# Substitutions in a nanobody directed at a c-type cytochrome

The target is a c-type cytochrome from Pseudomonadota, possibly one domain of a larger protein, and the binder is a 124-residue nanobody.

Target sequence: MRFALGAAVLIVVSGRLLASDADGQAALELGKDVFTSLAEPRCSVCHTLADAGAAGKVGPSLDEQQPTEDDVKLSIMEGGGVMPPYAGILTPEQIDAVAKYVSSVAGKTQ

Starting nanobody: QVQLQESGGGLVQAGGSLRLSCAASEHTEHIKTMGWFRQAPGKEREFVAAIILSDGSTYYADSVKGRFTISRDNAKRTQYLQMSSLKPEDTAVYYCAAARWNLEGDEEGWYNYWGQGTQVTVSS

Numbering is sequential along each chain, with no antibody scheme applied. The target site combines helical residues (L62, Q65, D70, D71, L74, S75, E78) with loop residues (H47, V58 to P60, G79 to M83). The nanobody meets it through CDR3 and through H30 and K32 of CDR1.

All structures and binding changes here are computed, not measured. Each round modifies the reference, the best design so far. Substitutions are always in the nanobody, and lie in CDR3 unless noted.

## Round 1: R100N, W110V, Y111W and N112R

R100 packs on target L74 and S75, hydrogen-bonds to S75 and the G79 backbone, and forms a salt bridge with E78. W110 covers target V58 to P60 and hydrogen-bonds to the V58 backbone, while Y111 and N112 only graze the glycine-rich loop. Relative to the reference, these substitutions greatly weaken the predicted association. No reliable pose emerges, and the loss cannot be assigned to any one change.

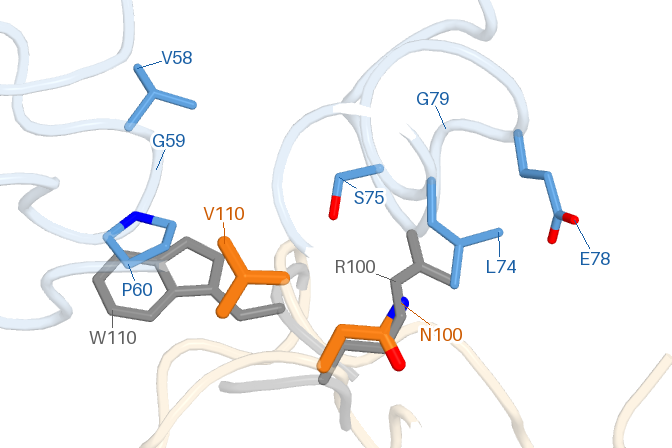
W110V and R100N near target V58 to P60, L74, S75 and E78, with old side chains gray, new ones orange and target residues blue. Each close-up shows one of several predicted models, with close polar atoms joined by dashes; the text follows the consensus of the predictions, so the two can differ.

## Round 2: N102Y

N102 makes a backbone hydrogen bond to target Q65. The modelled grip of the N102Y variant tightens, and it becomes the reference. Tyrosine keeps the bond and also packs on Q65, so the gain probably comes from the added surface its ring buries.

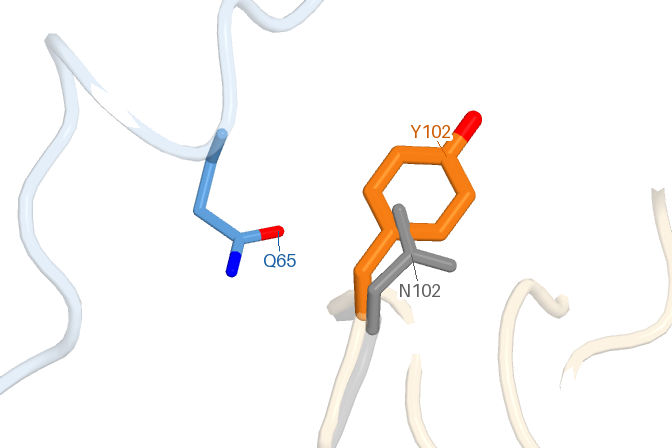
N102Y beside target Q65.

## Round 3: W110P

W110 lies across target V58, G59 and P60 and bonds to the V58 backbone. When W110P is introduced, predicted binding is sharply weakened. Proline holds no stable contact, and extra packing of nanobody R100 on target S75 does not compensate. Its small ring presumably cannot cover this loop and may also distort CDR3.

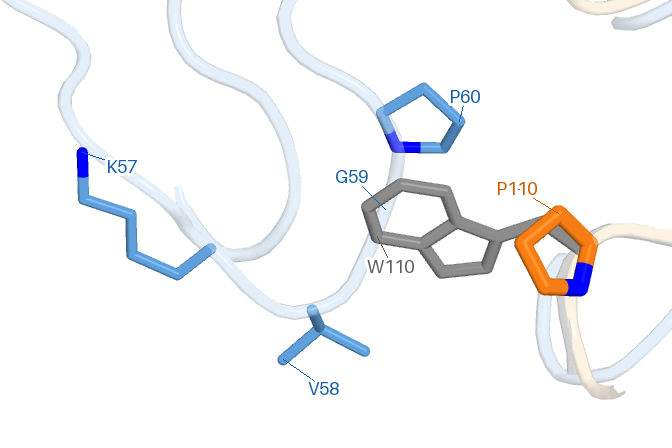
W110P beside target K57 to P60.

## Round 4: S57R

Nanobody S57, in CDR2, has no persistent contact with the target. Relative to the reference, S57R does not appreciably alter the computed association and is not retained. Arginine also stays clear of the target, so its charge apparently finds no partner.

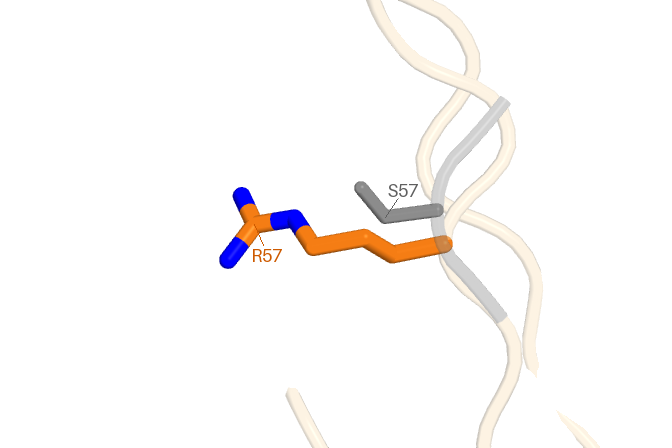
S57R, with no target residue near enough to draw.

## Round 5: Y113F

Y113 hydrogen-bonds to target E78. The predicted grip of the Y113F variant neither tightens nor loosens, and the reference stands. Removing the hydroxyl removes that bond, and nanobody R100 loses its bond to target S75. Both appear dispensable, perhaps because water readily replaces such partners.

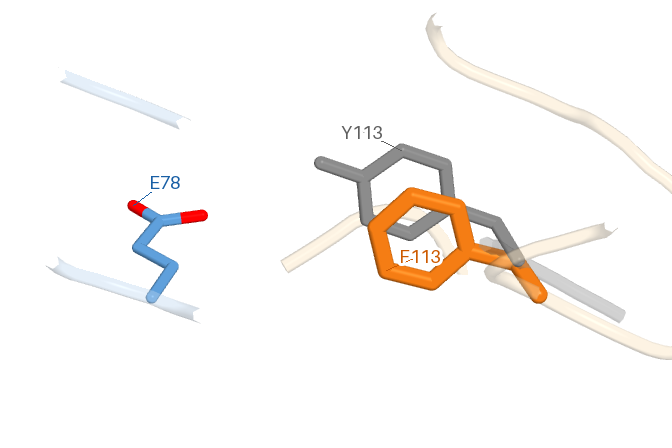
Y113F beside target E78.

## Round 6: W101Y

W101 packs on target P60, L62 and Q65. With W101Y introduced, modelled binding is essentially unchanged, and tryptophan stays. Tyrosine reaches P60 and Q65 but not L62, while nanobody R100 gains packing on target S75. A smaller aromatic ring seems adequate here.

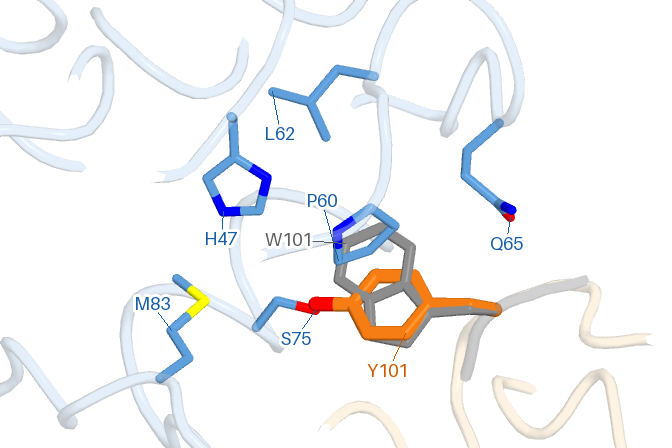
W101Y among target H47, P60, L62 and Q65.

## Round 7: H30R, L103P, G109S and W110Y

H30, in CDR1, packs on target D70 and L74 and hydrogen-bonds to D71. L103 has no stable contact, G109 brushes target G81 and V82 in this reference, and W110 covers V58 to P60. Together the substitutions strongly weaken the predicted association, leaving no dependable pose. Adding a proline and removing a glycine could reshape CDR3, but the individual effects are unresolved.

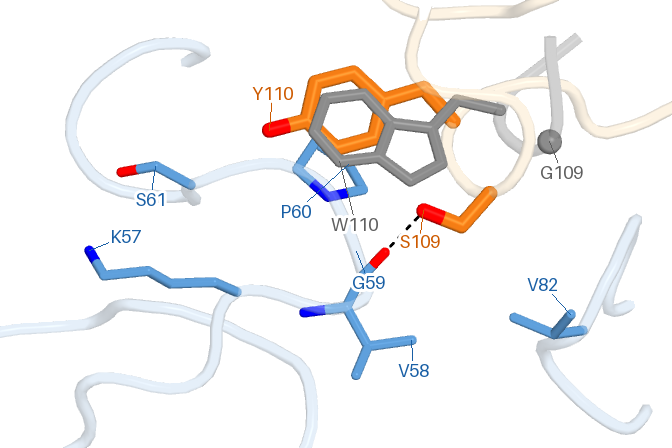
W110Y and G109S near target K57 to S61 and V82.

## Round 8: T28S, S57R, A99S and E107D

None of these nanobody residues, T28 in CDR1, S57 in CDR2, A99 or E107, touches the target consistently. The computed grip of the variant tightens, and all four substitutions are carried forward. The new side chains make no lasting contact either, so direct interactions do not explain the gain.

In the new reference, nanobody W101 and W110 both reach target H47, and W110 also packs on V82 and M83, which may reflect a better-seated CDR3. S57R was neutral alone, and no single substitution can be credited.

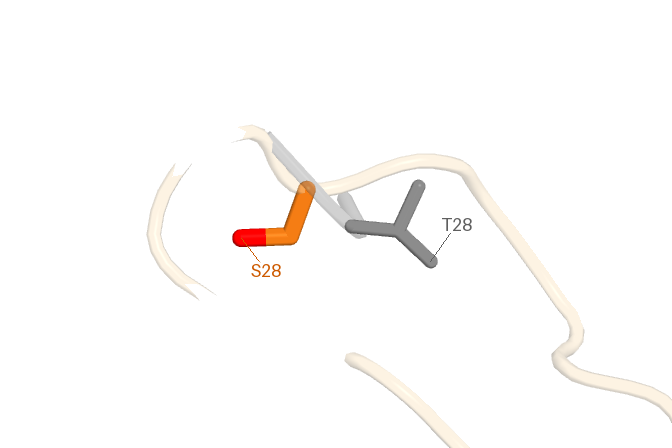
T28S, with no target residue near enough to draw.

## Round 9: L103A

L103 now makes glancing contact with target P60. When L103A is introduced, predicted binding is weakened. Alanine loses that contact, nanobody W101 and W110 both lose target H47, and the backbone bond from G109 to target V82 disappears. Leucine probably helps position its neighbors.

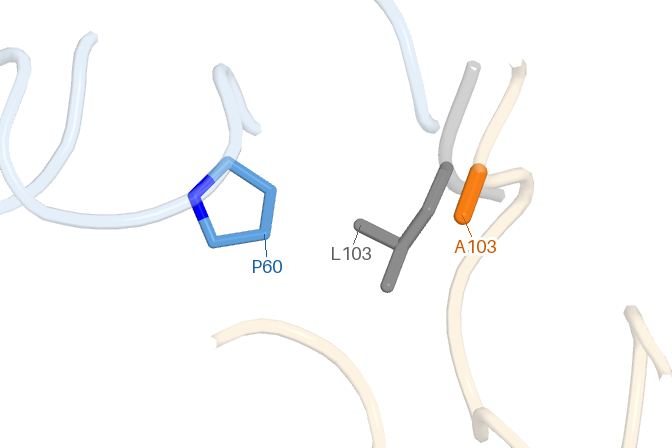
L103A beside target P60.

## Round 10: R100H, G109L, W110Y and Y113R

R100 engages target L74, S75, E78 and G79, and G109 pairs its backbone with that of V82. W110 spans target H47, V58 to P60, V82 and M83, while Y113 bonds to E78. Relative to the reference, the substitutions markedly weaken the modelled association.

H100 keeps only the L74 packing, and L109 packs on V82 without the backbone bond. Y110 retains the V58 bond but packs only on G59 and P60. A new salt bridge from R113 to E78 fails to offset these losses, whose separate costs are unknown.

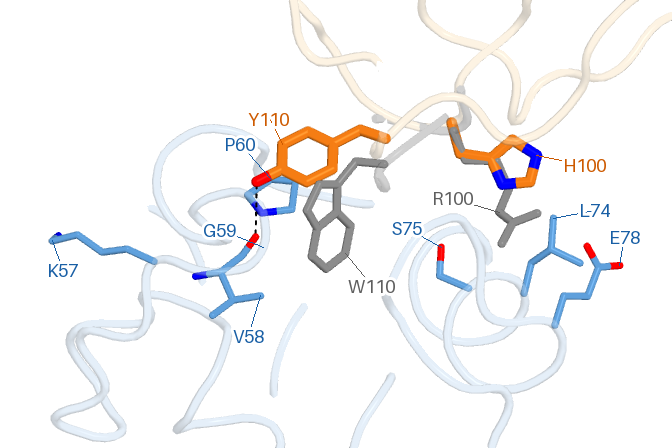
W110Y and R100H near target K57 to P60, L74, S75 and E78.

## Round 11: R100T

R100 packs on target L74 and has polar links to S75, E78 and the G79 backbone. The predicted grip of the R100T variant stays about the same, and the reference is kept. Threonine only skims L74 and S75. Arginine's polar bonds therefore seem to yield little net benefit, possibly because they barely repay the cost of ordering and desolvating it.

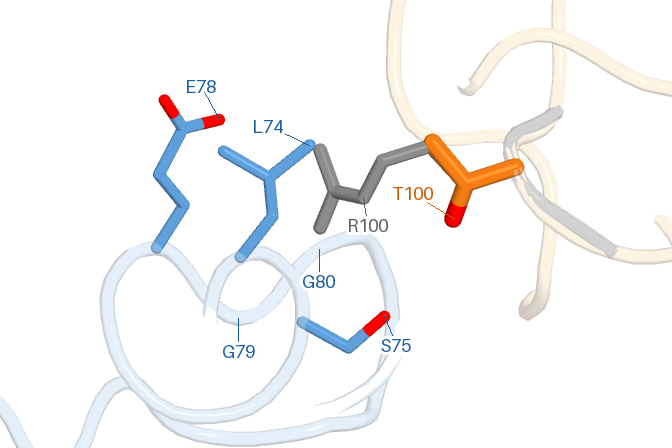
R100T near target L74, S75 and E78 to G80.

## Round 12: W110E

W110 bridges target H47, V58 to P60, V82 and M83. Introducing W110E weakens computed binding. Glutamate packs only on P60, and nanobody G109 loses its bond to target V82. A smaller, charged side chain is likely a poor match for this largely nonpolar patch.

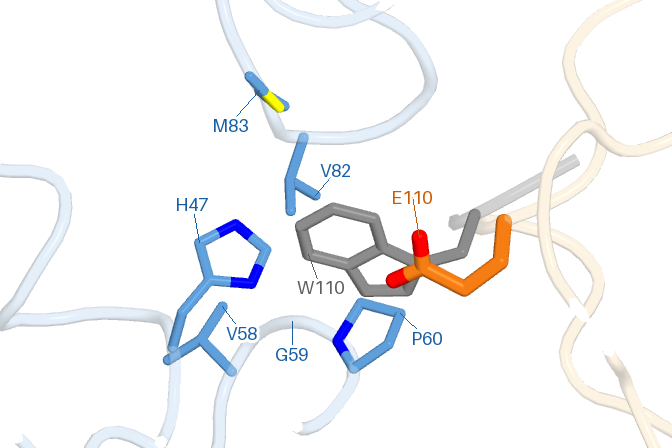
W110E among target H47, V58 to P60, V82 and M83.

## Round 13: N112H

N112 lightly touches target G79 and G80. Relative to the reference, N112H weakens the predicted association. Histidine packs on G80, but nanobody W110 loses target H47. The bulkier ring may push CDR3 out of its preferred position.

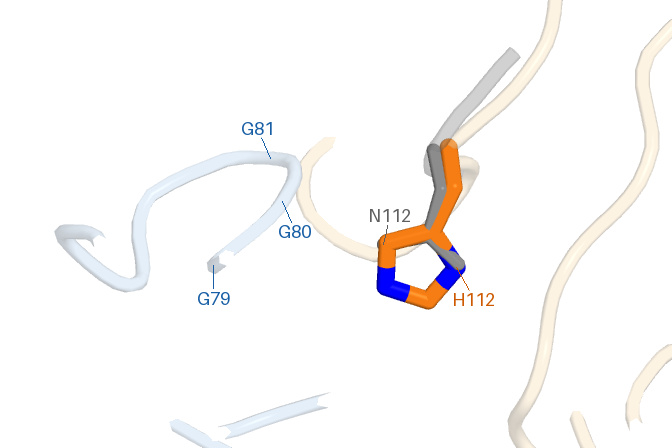
N112H beside target G79 to G81.

## Round 14: K32A, R100S, L103I and G109D

K32, in CDR1, forms a salt bridge with target D71. R100 engages target L74, S75, E78 and G79, L103 grazes P60, and G109 bonds to the V82 backbone. The modelled grip of this variant loosens drastically, and no trustworthy pose is found. Losing the D71 salt bridge or the flexibility of glycine could contribute, though neither is isolated.

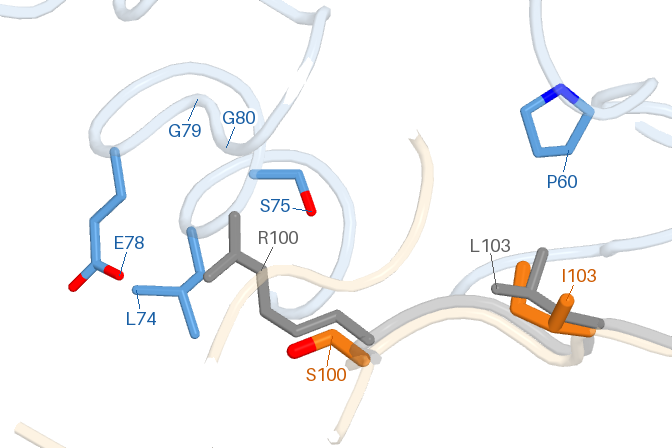
R100S and L103I laid onto the earlier design's pose, near target P60, L74, S75 and E78 to G80.

## Round 15: W110M

W110 packs on target H47, V58 to P60, V82 and M83 and bonds to the V58 backbone. When W110M is introduced, predicted binding is weakened. Methionine reaches only G59 and P60, the V58 bond is lost, and so is the bond from nanobody G109 to target V82. Hydrophobicity alone appears insufficient without the breadth and hydrogen-bond donor of the indole.

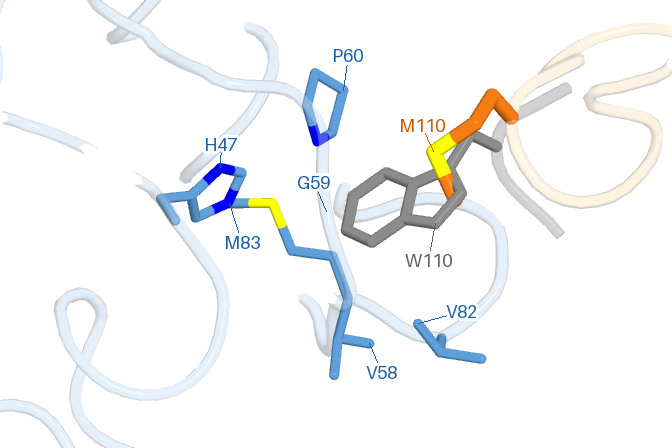
W110M among target H47, V58 to P60, V82 and M83.

## Round 16: Y102P

Y102 packs on target Q65 and bonds to it through the backbone. Relative to the reference, Y102P severely weakens the computed association, and the pose becomes uncertain. Proline lacks an amide hydrogen and restricts the chain, so it plausibly disrupts the bond as well as removing the aromatic packing.

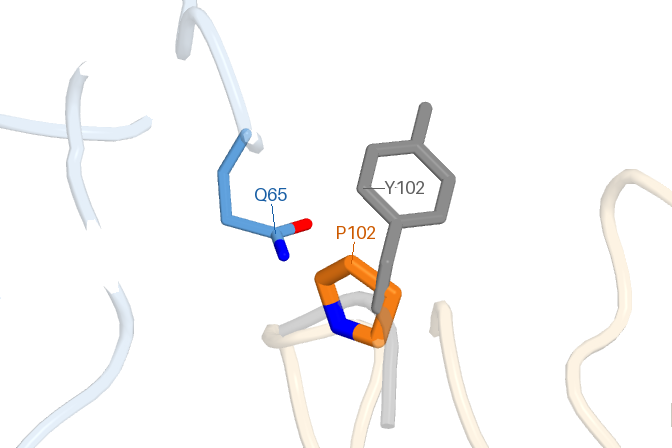
Y102P beside target Q65.

## Round 17: R100L

R100 rests on target L74, with polar links to S75, E78 and G79. The predicted grip of the R100L variant tightens, and it becomes the reference. Leucine keeps only the L74 packing, while nanobody N112 gains a hydrogen bond to the target G79 backbone. Given the neutral result with threonine, the likely benefit is a nonpolar side chain long enough to pack on L74 without arginine's desolvation cost.

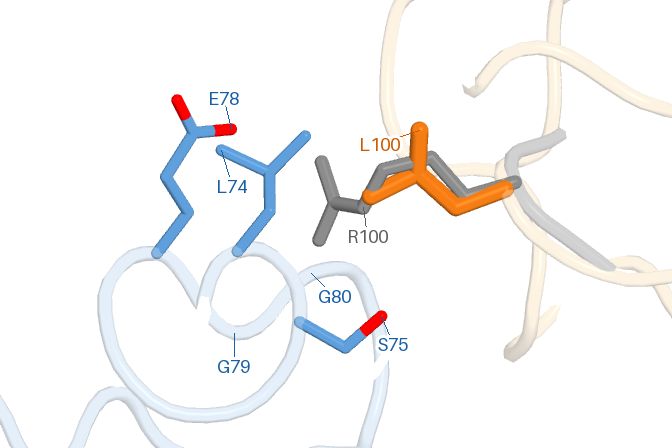
R100L near target L74, S75 and E78 to G80.

## Round 18: Y113L

Y113 hydrogen-bonds to target E78. With Y113L introduced, modelled binding is greatly weakened, and leucine has no stable target contact. Phenylalanine lost the same bond without penalty in an earlier reference, so the contacts do not explain this result. The aromatic ring may support the shape of CDR3.

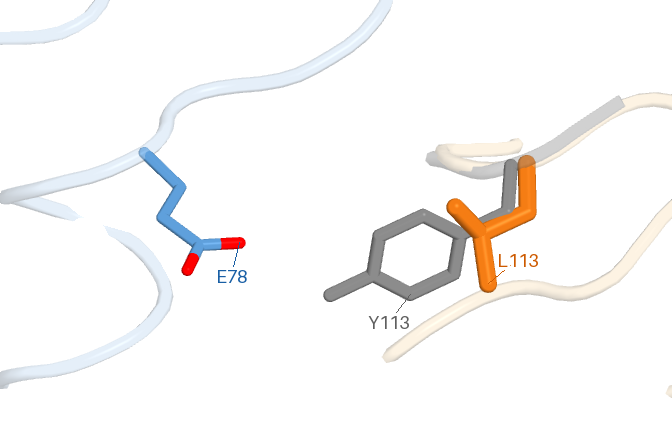
Y113L beside target E78.

## The resulting design and what the target favors

The best design is that of round 17, carrying T28S, S57R, A99S, R100L, N102Y and E107D. It is predicted to bind far better than the starting nanobody, with a confidently modelled interface.

Final nanobody: QVQLQESGGGLVQAGGSLRLSCAASEHSEHIKTMGWFRQAPGKEREFVAAIILSDGRTYYADSVKGRFTISRDNAKRTQYLQMSSLKPEDTAVYYCAASLWYLEGDDEGWYNYWGQGTQVTVSS

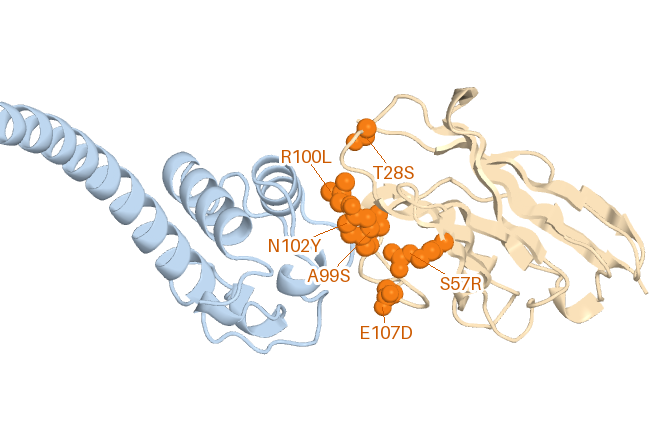
The final complex, with the target pale blue, the nanobody pale orange and side chains that differ from the start as orange spheres.

The predictions favor tryptophan at nanobody position 110, covering target H47, V58 to P60, V82 and M83 and bonding to the V58 backbone. They also favor an aromatic residue at 101 against target P60 and Q65, tyrosine at 102 on Q65, and leucine at 100 on L74. Position 113 appears to need an aromatic ring more than a bond to target E78.

Nanobody L103 and N112 are preferred over the alanine and histidine tried there, apparently because they help seat CDR3. G109 bonds to the target V82 backbone, and H30 and K32 engage target D71. These three were changed only in combination, so keeping them is prudent but not individually tested.

The predictions disfavor proline at 102 or 110, smaller or charged replacements for W110, and leucine at 113. Overall, they reward aromatic and nonpolar packing with backbone hydrogen bonds above charge pairing with target E78.